The starting design is a 64-residue helical minibinder that lays its first two helices against a strand surface of its target, a Campylobacter methyltransferase, with its third helix at the edge of the site.

Target: MKSNLTTVISSGKFRGKKLFLPSLNTTRSTKSIVKESFFNTVRQDIVSKVFIEVFGGSALMAAEALSNYAAKAYAIELDKDSYKFTKKNIDNLSDQNIFAFNADTFKITPQIVNENENIVLYIDPPFDIRDGFGGIYERVWDMIHTLDKSKIFLIVLEHISTYNSPDNRAGFFKFKSRKFGKTTLSYYKQH

Starting binder: MTREEKIQVAAKAAKTIAKVLKTDDSKELIDQAQDDIPILRGLPKEDLLEGVRLAKEEIEREKQ

Here is the predicted structure of the unmutated complex.
């Protein structure tokens, strides 16, 4: 594992614990700003929710959510090398309510949703510009379409800013958007 | 944390994992639980298996 990128959990019961980040297509300071903005938006809402970090990489968002008293957190990472960061970071928490799966994200996410309620779903798909916007983002929305909407409190999509995320899709509408240079967070709730 | 409390942690983890992964394989459940929850790594195998047994009983009870 050759990453020198680190960050810390910024608030809650694990404040100050170090997390290791894989190499990313964003800077460390950008990733920290995105995390801070997200949790400033949802900090009170996250309490007692089930947090699912799809394409989890480092489990950064799941760890912060659990630190801020989410009831349970999940991180899903398909890539075996990225999953090593997920496991290392989870080990540092020594908690009973965080689970990490090295599994097909599109298969396992609906299974997790089906077994839970009051879900905050955080989705940060790996974008490859060679595949265009009809690639990974379309697969993400196809997956969201299969979910039981009644179980979802909030969906947040982290995406490249040039992607025009839908205003309305799969029974969810965008109610907030925050741009951080080349990265944007789009916030969705059911009608 | 007492031995009995660790068995209950194992049971809760095993139940969650079994339902998410749709498996009843005890080895798979124990391996995943120890991967996610470090305090379970020091628990003797018979105690981990007791946790799995309790998880399977609870899952079966929910079907009735």
């Amino acid at each position: 594992m050759k990453s020198n990128l680190t960050t810390v959990i910024s608030s809650g019961k694990f404040r100050g614990k170090k997390l290791f980040l894989p190499s990313l297509n964003t800077t460390r300071s950008t990733k920290s700003i995105v995390k801070e903005s997200f949790f400033n938006t949802v900090r009170q809402d996250i309490v007692s929710k089930v947090f699912i970090e799809v394409f989890g990489g480092s489990a950064l968002m799941a760890a912060e959510a659990l630190s801020n008293y989410a009831a349970k957190a999940y991180a899903i990472e398909l890539d075996k090398d990225s999953y090593k960061f997920t496991k290392k970071n989870i080990d540092n928490l020594s908690d009973q309510n965080i689970f990490a799966f090295n599994a097909d994200t599109f298969k396992i996410t609906p299974q997790i949703v089906n077994e839970n309620e009051n879900i905050v779903l955080y989705i940060d798909p790996p974008f490859d510009i060679r595949d265009g916007f009809g690639g990974i983002y379309e697969r993400v929305w196809d997956m969201i379409h299969t979910l039981d909407k009644s179980k979802i409190f909030l969906i947040v999509l982290e995406h490249i800013s040039t992607y025009n995320s839908p205003d309305n899709r799969a029974g969810f509408f965008k109610f907030k958007s925050r741009k951080f240079g080349k990265t944007t967070l789009s916030y969705y709730k059911q009608h | 944390m007492t031995r009995e409390e660790k068995i209950q942690v194992a049971a809760k983890a095993a139940k969650t994992i079994a339902k998410v992964l749709k498996t009843d394989d005890s080895k798979e459940l124990i391996d995943q639980a120890q991967d996610d929850i470090p305090i379970l790594r020091g628990l003797p195998k018979e105690d981990l298996l007791e946790g799995v047994r309790l998880a399977k009983e609870e899952i079966e009870r929910e079907k009735q």

The binder's first helix sets Thr16, Ile17, Val20 and Leu21 against a hydrophobic patch formed by the target's Tyr74, Phe99, Phe101, Ile108 and Ile112. Around it, the binder's Lys19, Asp35 and Arg41 form salt bridges with the target's Glu115, Lys87 and Asp91, respectively. All structures and binding effects here are computed, not measured.

The first trial swaps Met1 to Leu, Ile17 to Pro, Val20 to Ile and Lys22 to Ala. Carrying these, the binder is predicted to bind far worse than the parent sequence, meaning the best design so far. No reliable pose emerges. Proline is a plausible culprit, since it disrupts helices and replaces a side chain touching the target's Phe99, but no swap is isolated.

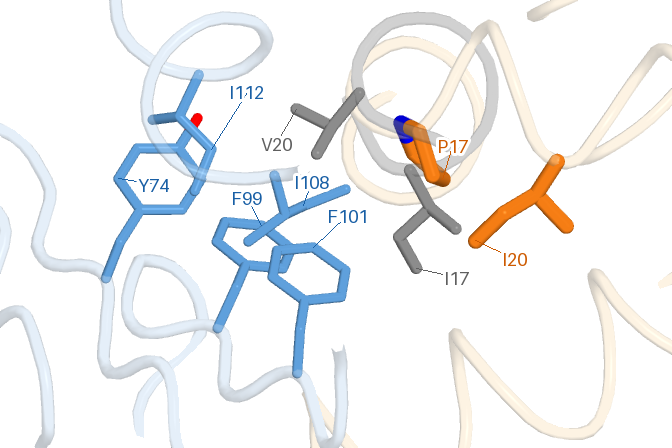
Val20 to Ile and Ile17 to Pro, overlaid on the parent pose near Phe99 and Phe101, with old side chains gray, new ones orange and target residues blue. Dashes in these pictures mark polar contacts in a single prediction; the text follows the consensus of the predictions, so the two can differ.

In terms of predicted binding, Lys22 to Tyr with Asp36 to Leu is a large step backward, leaving the binder's placement uncertain. Lys22 lay against the target's Gln111, and Asp36 hydrogen-bonded to the backbone of its Ala100. Leucine's side chain cannot make that bond, though either swap could be responsible.

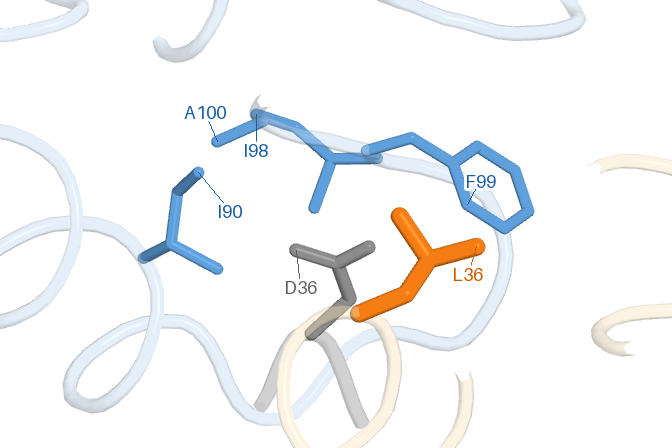
Asp36 to Leu, overlaid on the parent pose near the target's Phe99 and Ala100.

Next comes Lys22 to Arg alone, and the result is a tighter predicted binder than the parent sequence. Arginine keeps the positive charge and meets the target's Gln111 as lysine did, so the contacts do not explain the gain. The swap is carried forward.

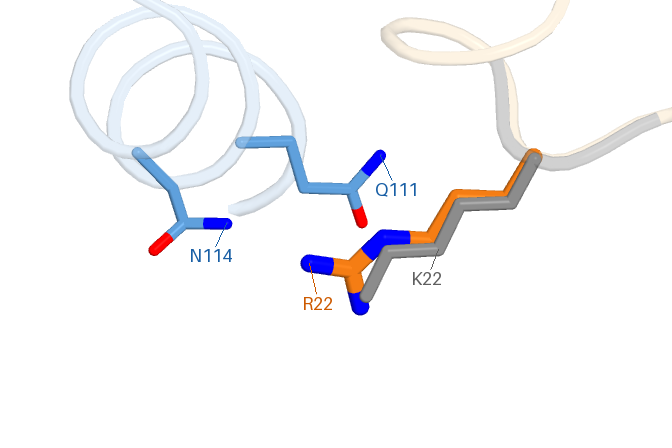
Lys22 to Arg beside the target's Gln111 and Asn114.

With Asp35 to His and Ile37 to Leu, the binder is expected to bind much less avidly. It has no dependable pose. Histidine gives up the negative charge that paired with the target's Lys87, and leucine reshapes the loop residue beside its Gln96; their effects cannot be separated.

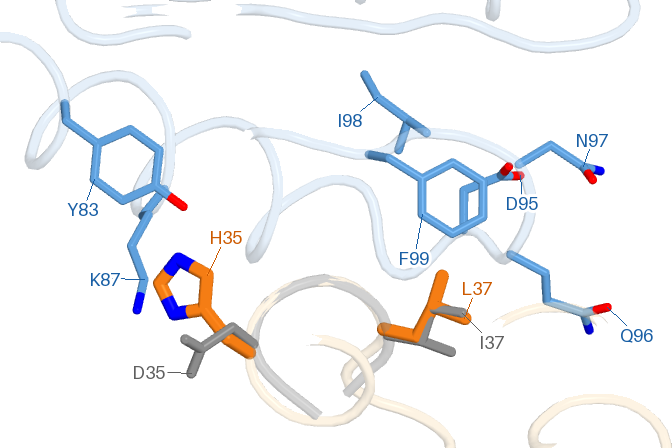
Asp35 to His and Ile37 to Leu, overlaid on the parent pose near the target's Lys87 and Gln96.

For the Val20 to Met variant, computed binding is far weaker than that of the parent sequence. Valine nestled among the target's Phe101, Ile108 and Ile112, whereas the variant cannot be placed with confidence. Methionine is hydrophobic too, so its long, unbranched shape is the likelier problem.

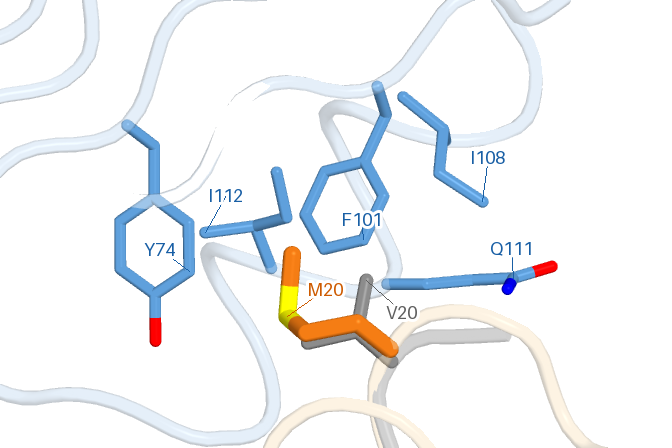
Val20 to Met, overlaid on the parent pose among the target's Phe101, Ile108 and Ile112.

Thr16 to Ile makes predicted binding much weaker. Threonine rested on the target's Tyr74 and Phe99, and the variant finds no convincing pose. Isoleucine ought to suit aromatic neighbors, and the contacts offer no explanation.

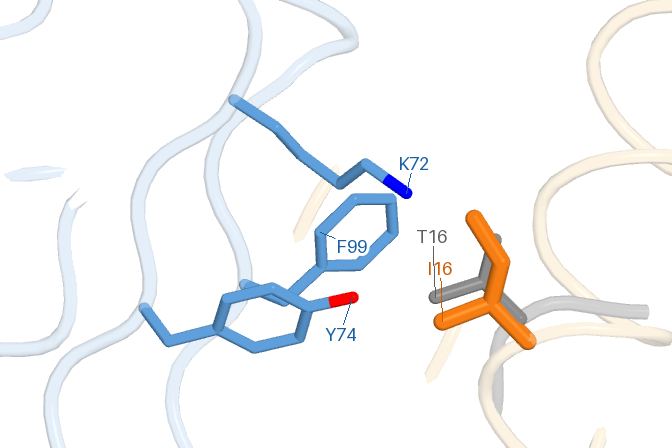
Thr16 to Ile near the target's Tyr74 and Phe99.

Carrying Asp36 to Asn, the binder improves in predicted binding, and the swap is kept. Asparagine preserves both the contact with the target's Phe99 and the hydrogen bond to its Ala100 backbone. A neutral amide may be easier to bury there than a carboxylate. The gain comes even though the binder's Gln32 lets go of Ala100 and Phe101, its Val20 leaves Ile108, and its Arg41 now lies near the target's like-charged Lys87.

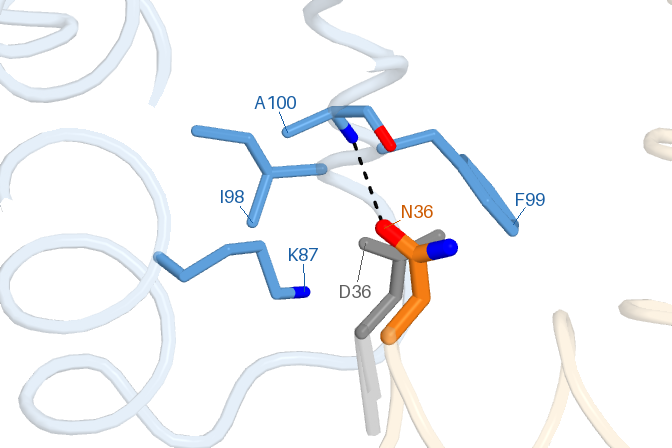
Asp36 to Asn beside the target's Phe99 and Ala100.

The next trial combines Leu21 to Gly, Arg22 to Phe, Asp35 to Trp and Asn36 to Arg, and is a major setback in modelled binding. No trustworthy pose remains. Glycine removes the side chain covering the target's Phe101, tryptophan cannot form a salt bridge with its Lys87, and arginine may be too long beside its Ala100. The blame cannot be apportioned.

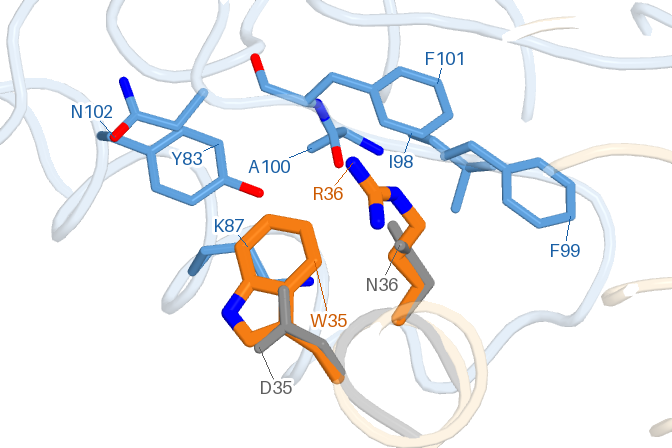
Asn36 to Arg and Asp35 to Trp, overlaid on the parent pose near the target's Lys87 and Ala100.

Val9 to Ile gives a binder predicted to be about as tight as the parent sequence. Both side chains touch the target's Gln96, and the extra carbon finds no new partner. Valine stays.

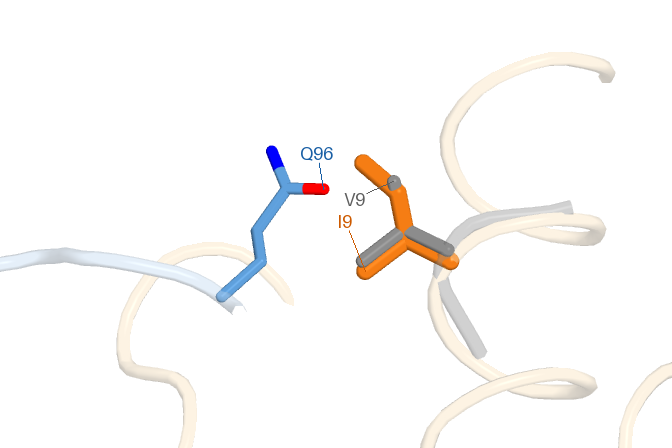
Val9 to Ile beside the target's Gln96.

With Leu21 to Glu and Ile37 to Val, the binder is expected to hold the target far less well. The two positions still reach the target's Phe101 and Gln96, respectively, and the binder's Val20 even regains Ile108. A carboxylate against an aromatic face is probably costly, although the smaller valine may contribute.

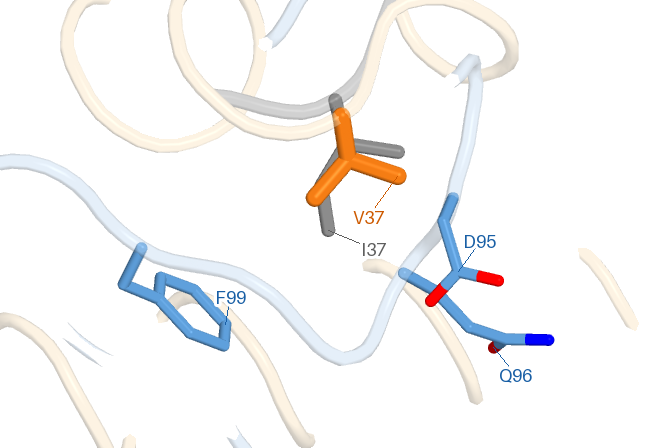
Ile37 to Val near the target's Gln96 and Phe99.

Thr16 to Ile is tried again, now with Asn36 in place, and computed binding is on par with that of the parent sequence. Isoleucine touches the target's Tyr74 and Phe99 just as threonine does. The earlier loss therefore seems to depend on the surrounding sequence rather than on an inherent misfit. The parent sequence is unchanged.

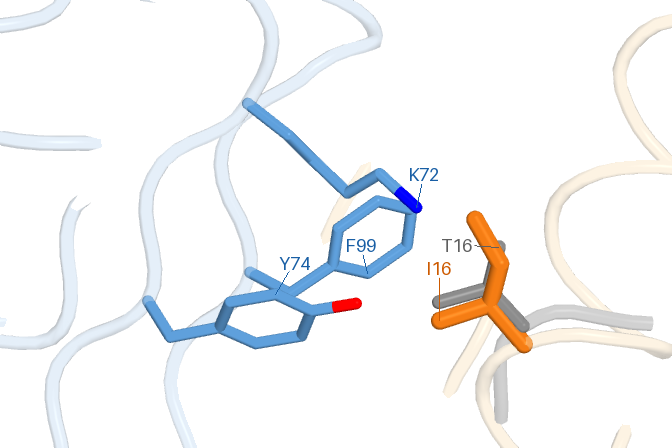
Thr16 to Ile against the target's Tyr74 and Phe99.

Together, Thr16 to Ile, Val20 to Ile, Ser26 to Asn and Asp35 to Thr make predicted binding stronger, and all are carried forward. Ile16 keeps threonine's partners. Ile20 retains the target's Tyr74, Phe101 and Ile112, along with a hydrogen bond from its own backbone to Gln111, and newly reaches Glu115. Position 26 has no lasting target contact before or after. Thr35 still touches the target's Lys87 but gives up the salt bridge and a backbone hydrogen bond. Fuller hydrophobic packing may outweigh that loss, though no single swap can take the credit.

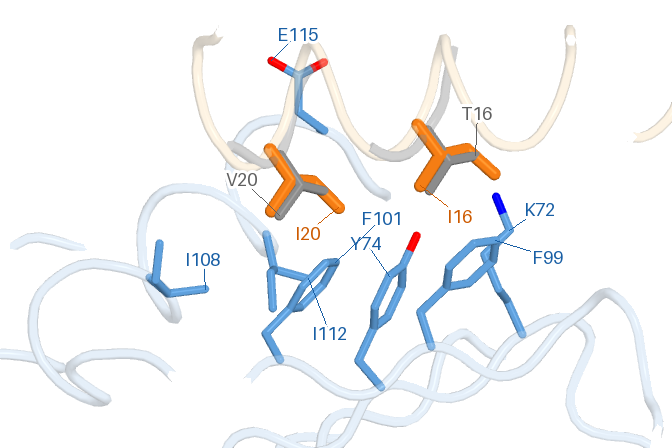
Val20 to Ile and Thr16 to Ile among the target's Tyr74, Phe99, Phe101 and Ile112.

Carrying Ala13 to Phe, the binder is severely impaired in predicted binding. Alanine sits directly against the target's Phe99, and the variant has no settled pose. There is probably no room for a ring between the helix and that strand.

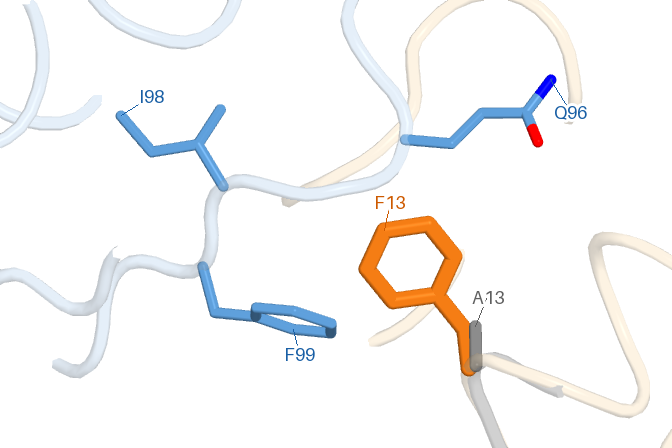
Ala13 to Phe, overlaid on the parent pose near the target's Phe99.

For predicted binding, Lys12 to Arg with Arg41 to Lys is an improvement, and both enter the parent sequence. Lys12 only grazed the target's Asn97, whereas Arg12 hydrogen-bonds to it and to the backbone of the target's Gln96. Lys41 keeps the salt bridge to the target's Asp91 without arginine's close approach to Lys87. Either the added bonds or the eased repulsion could account for the gain.

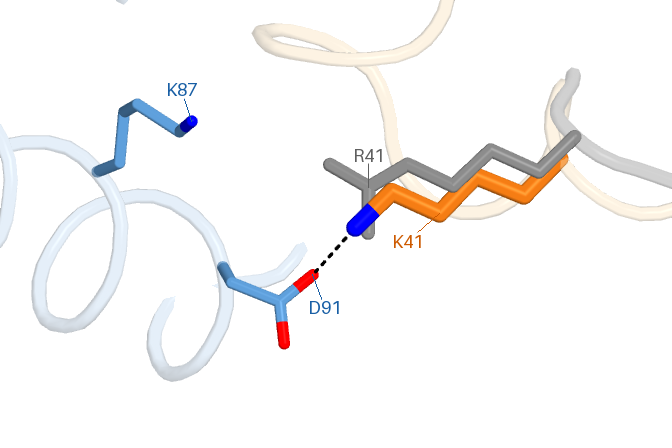
Arg41 to Lys near the target's Lys87 and Asp91.

Reverting Ile16 to Thr yields a looser predicted binder, so isoleucine stays. Threonine keeps the target's Phe99 but loses its Tyr74, and both hydrogen bonds from the binder's Arg12 disappear. In this sequence, Ile16 appears to help seat the helix, a benefit it did not show when introduced alone.

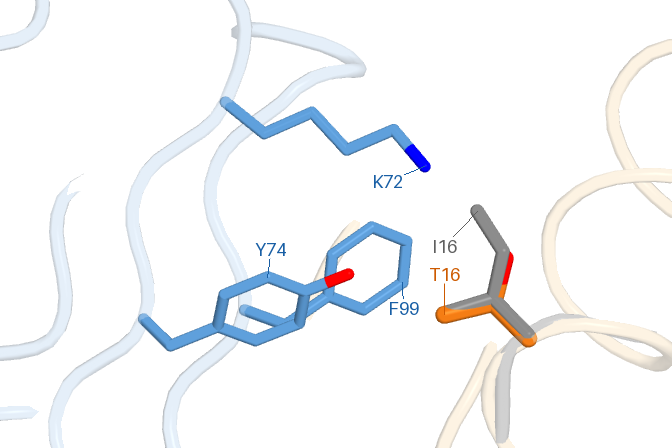
Ile16 to Thr near the target's Tyr74 and Phe99.

With Pro38 to Asn, the binder is expected to bind far less avidly. Proline, at the start of the third helix, rested against the target's Asp91 and Ser94; without it, the pose becomes uncertain. Its rigid ring may both supply contact and hold the turn in shape.

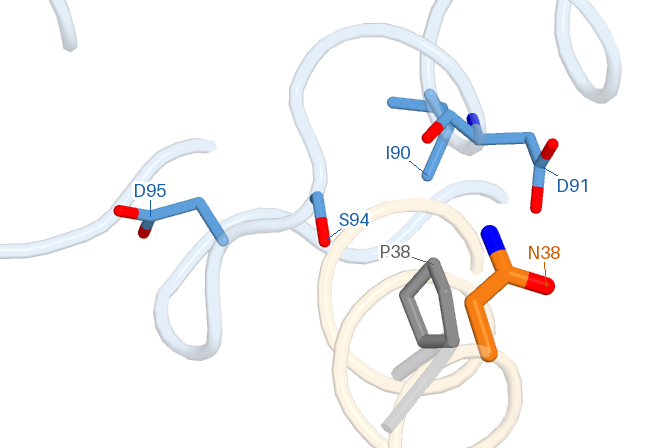
Pro38 to Asn, overlaid on the parent pose near the target's Asp91 and Ser94.

The best design overall is the one produced by the Lys12 to Arg and Arg41 to Lys trial. It also carries Ile16, Ile20, Arg22, Asn26, Thr35 and Asn36, has a confidently modelled interface, and is predicted to bind far better than the starting design.

Final binder: MTREEKIQVAARAAKIIAKILRTDDNKELIDQAQTNIPILKGLPKEDLLEGVRLAKEEIEREKQ

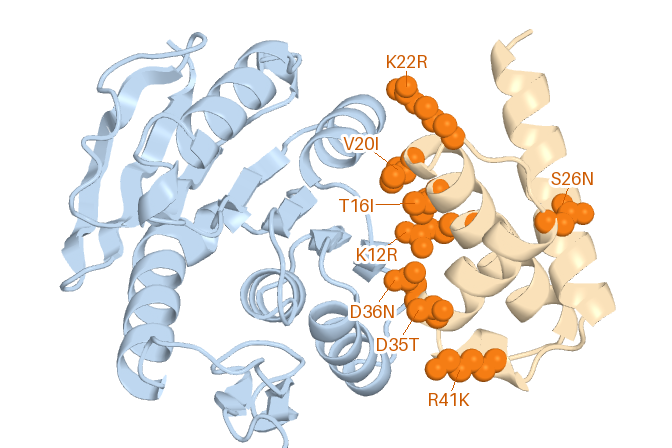
The final complex, with the target pale blue, the binder pale orange and side chains that differ from the start shown as orange spheres.

For this target, the predictions favor a closely fitted hydrophobic helix face over its Tyr74, Phe99, Phe101 and Ile112. On the binder, that means a small Ala13, branched Ile17 and Ile20, and Leu21, with Ile16 helping once the rest of the interface supports it. They also favor a neutral hydrogen-bonding Asn36 at the target's Ala100 backbone, Arg22 by its Gln111, and Pro38 against its Asp91 and Ser94. The best design rings this core with polar contacts: Arg12 to the target's Gln96 and Asn97, Lys19 to its Glu115 and Lys41 to its Asp91. The salt bridge to the target's Lys87 appears dispensable. The predictions argue against bulk at binder position 13, methionine at 20 and asparagine in place of Pro38, and, less certainly because other swaps came along, against proline at 17, charge or glycine at 21, and leucine or arginine at 36.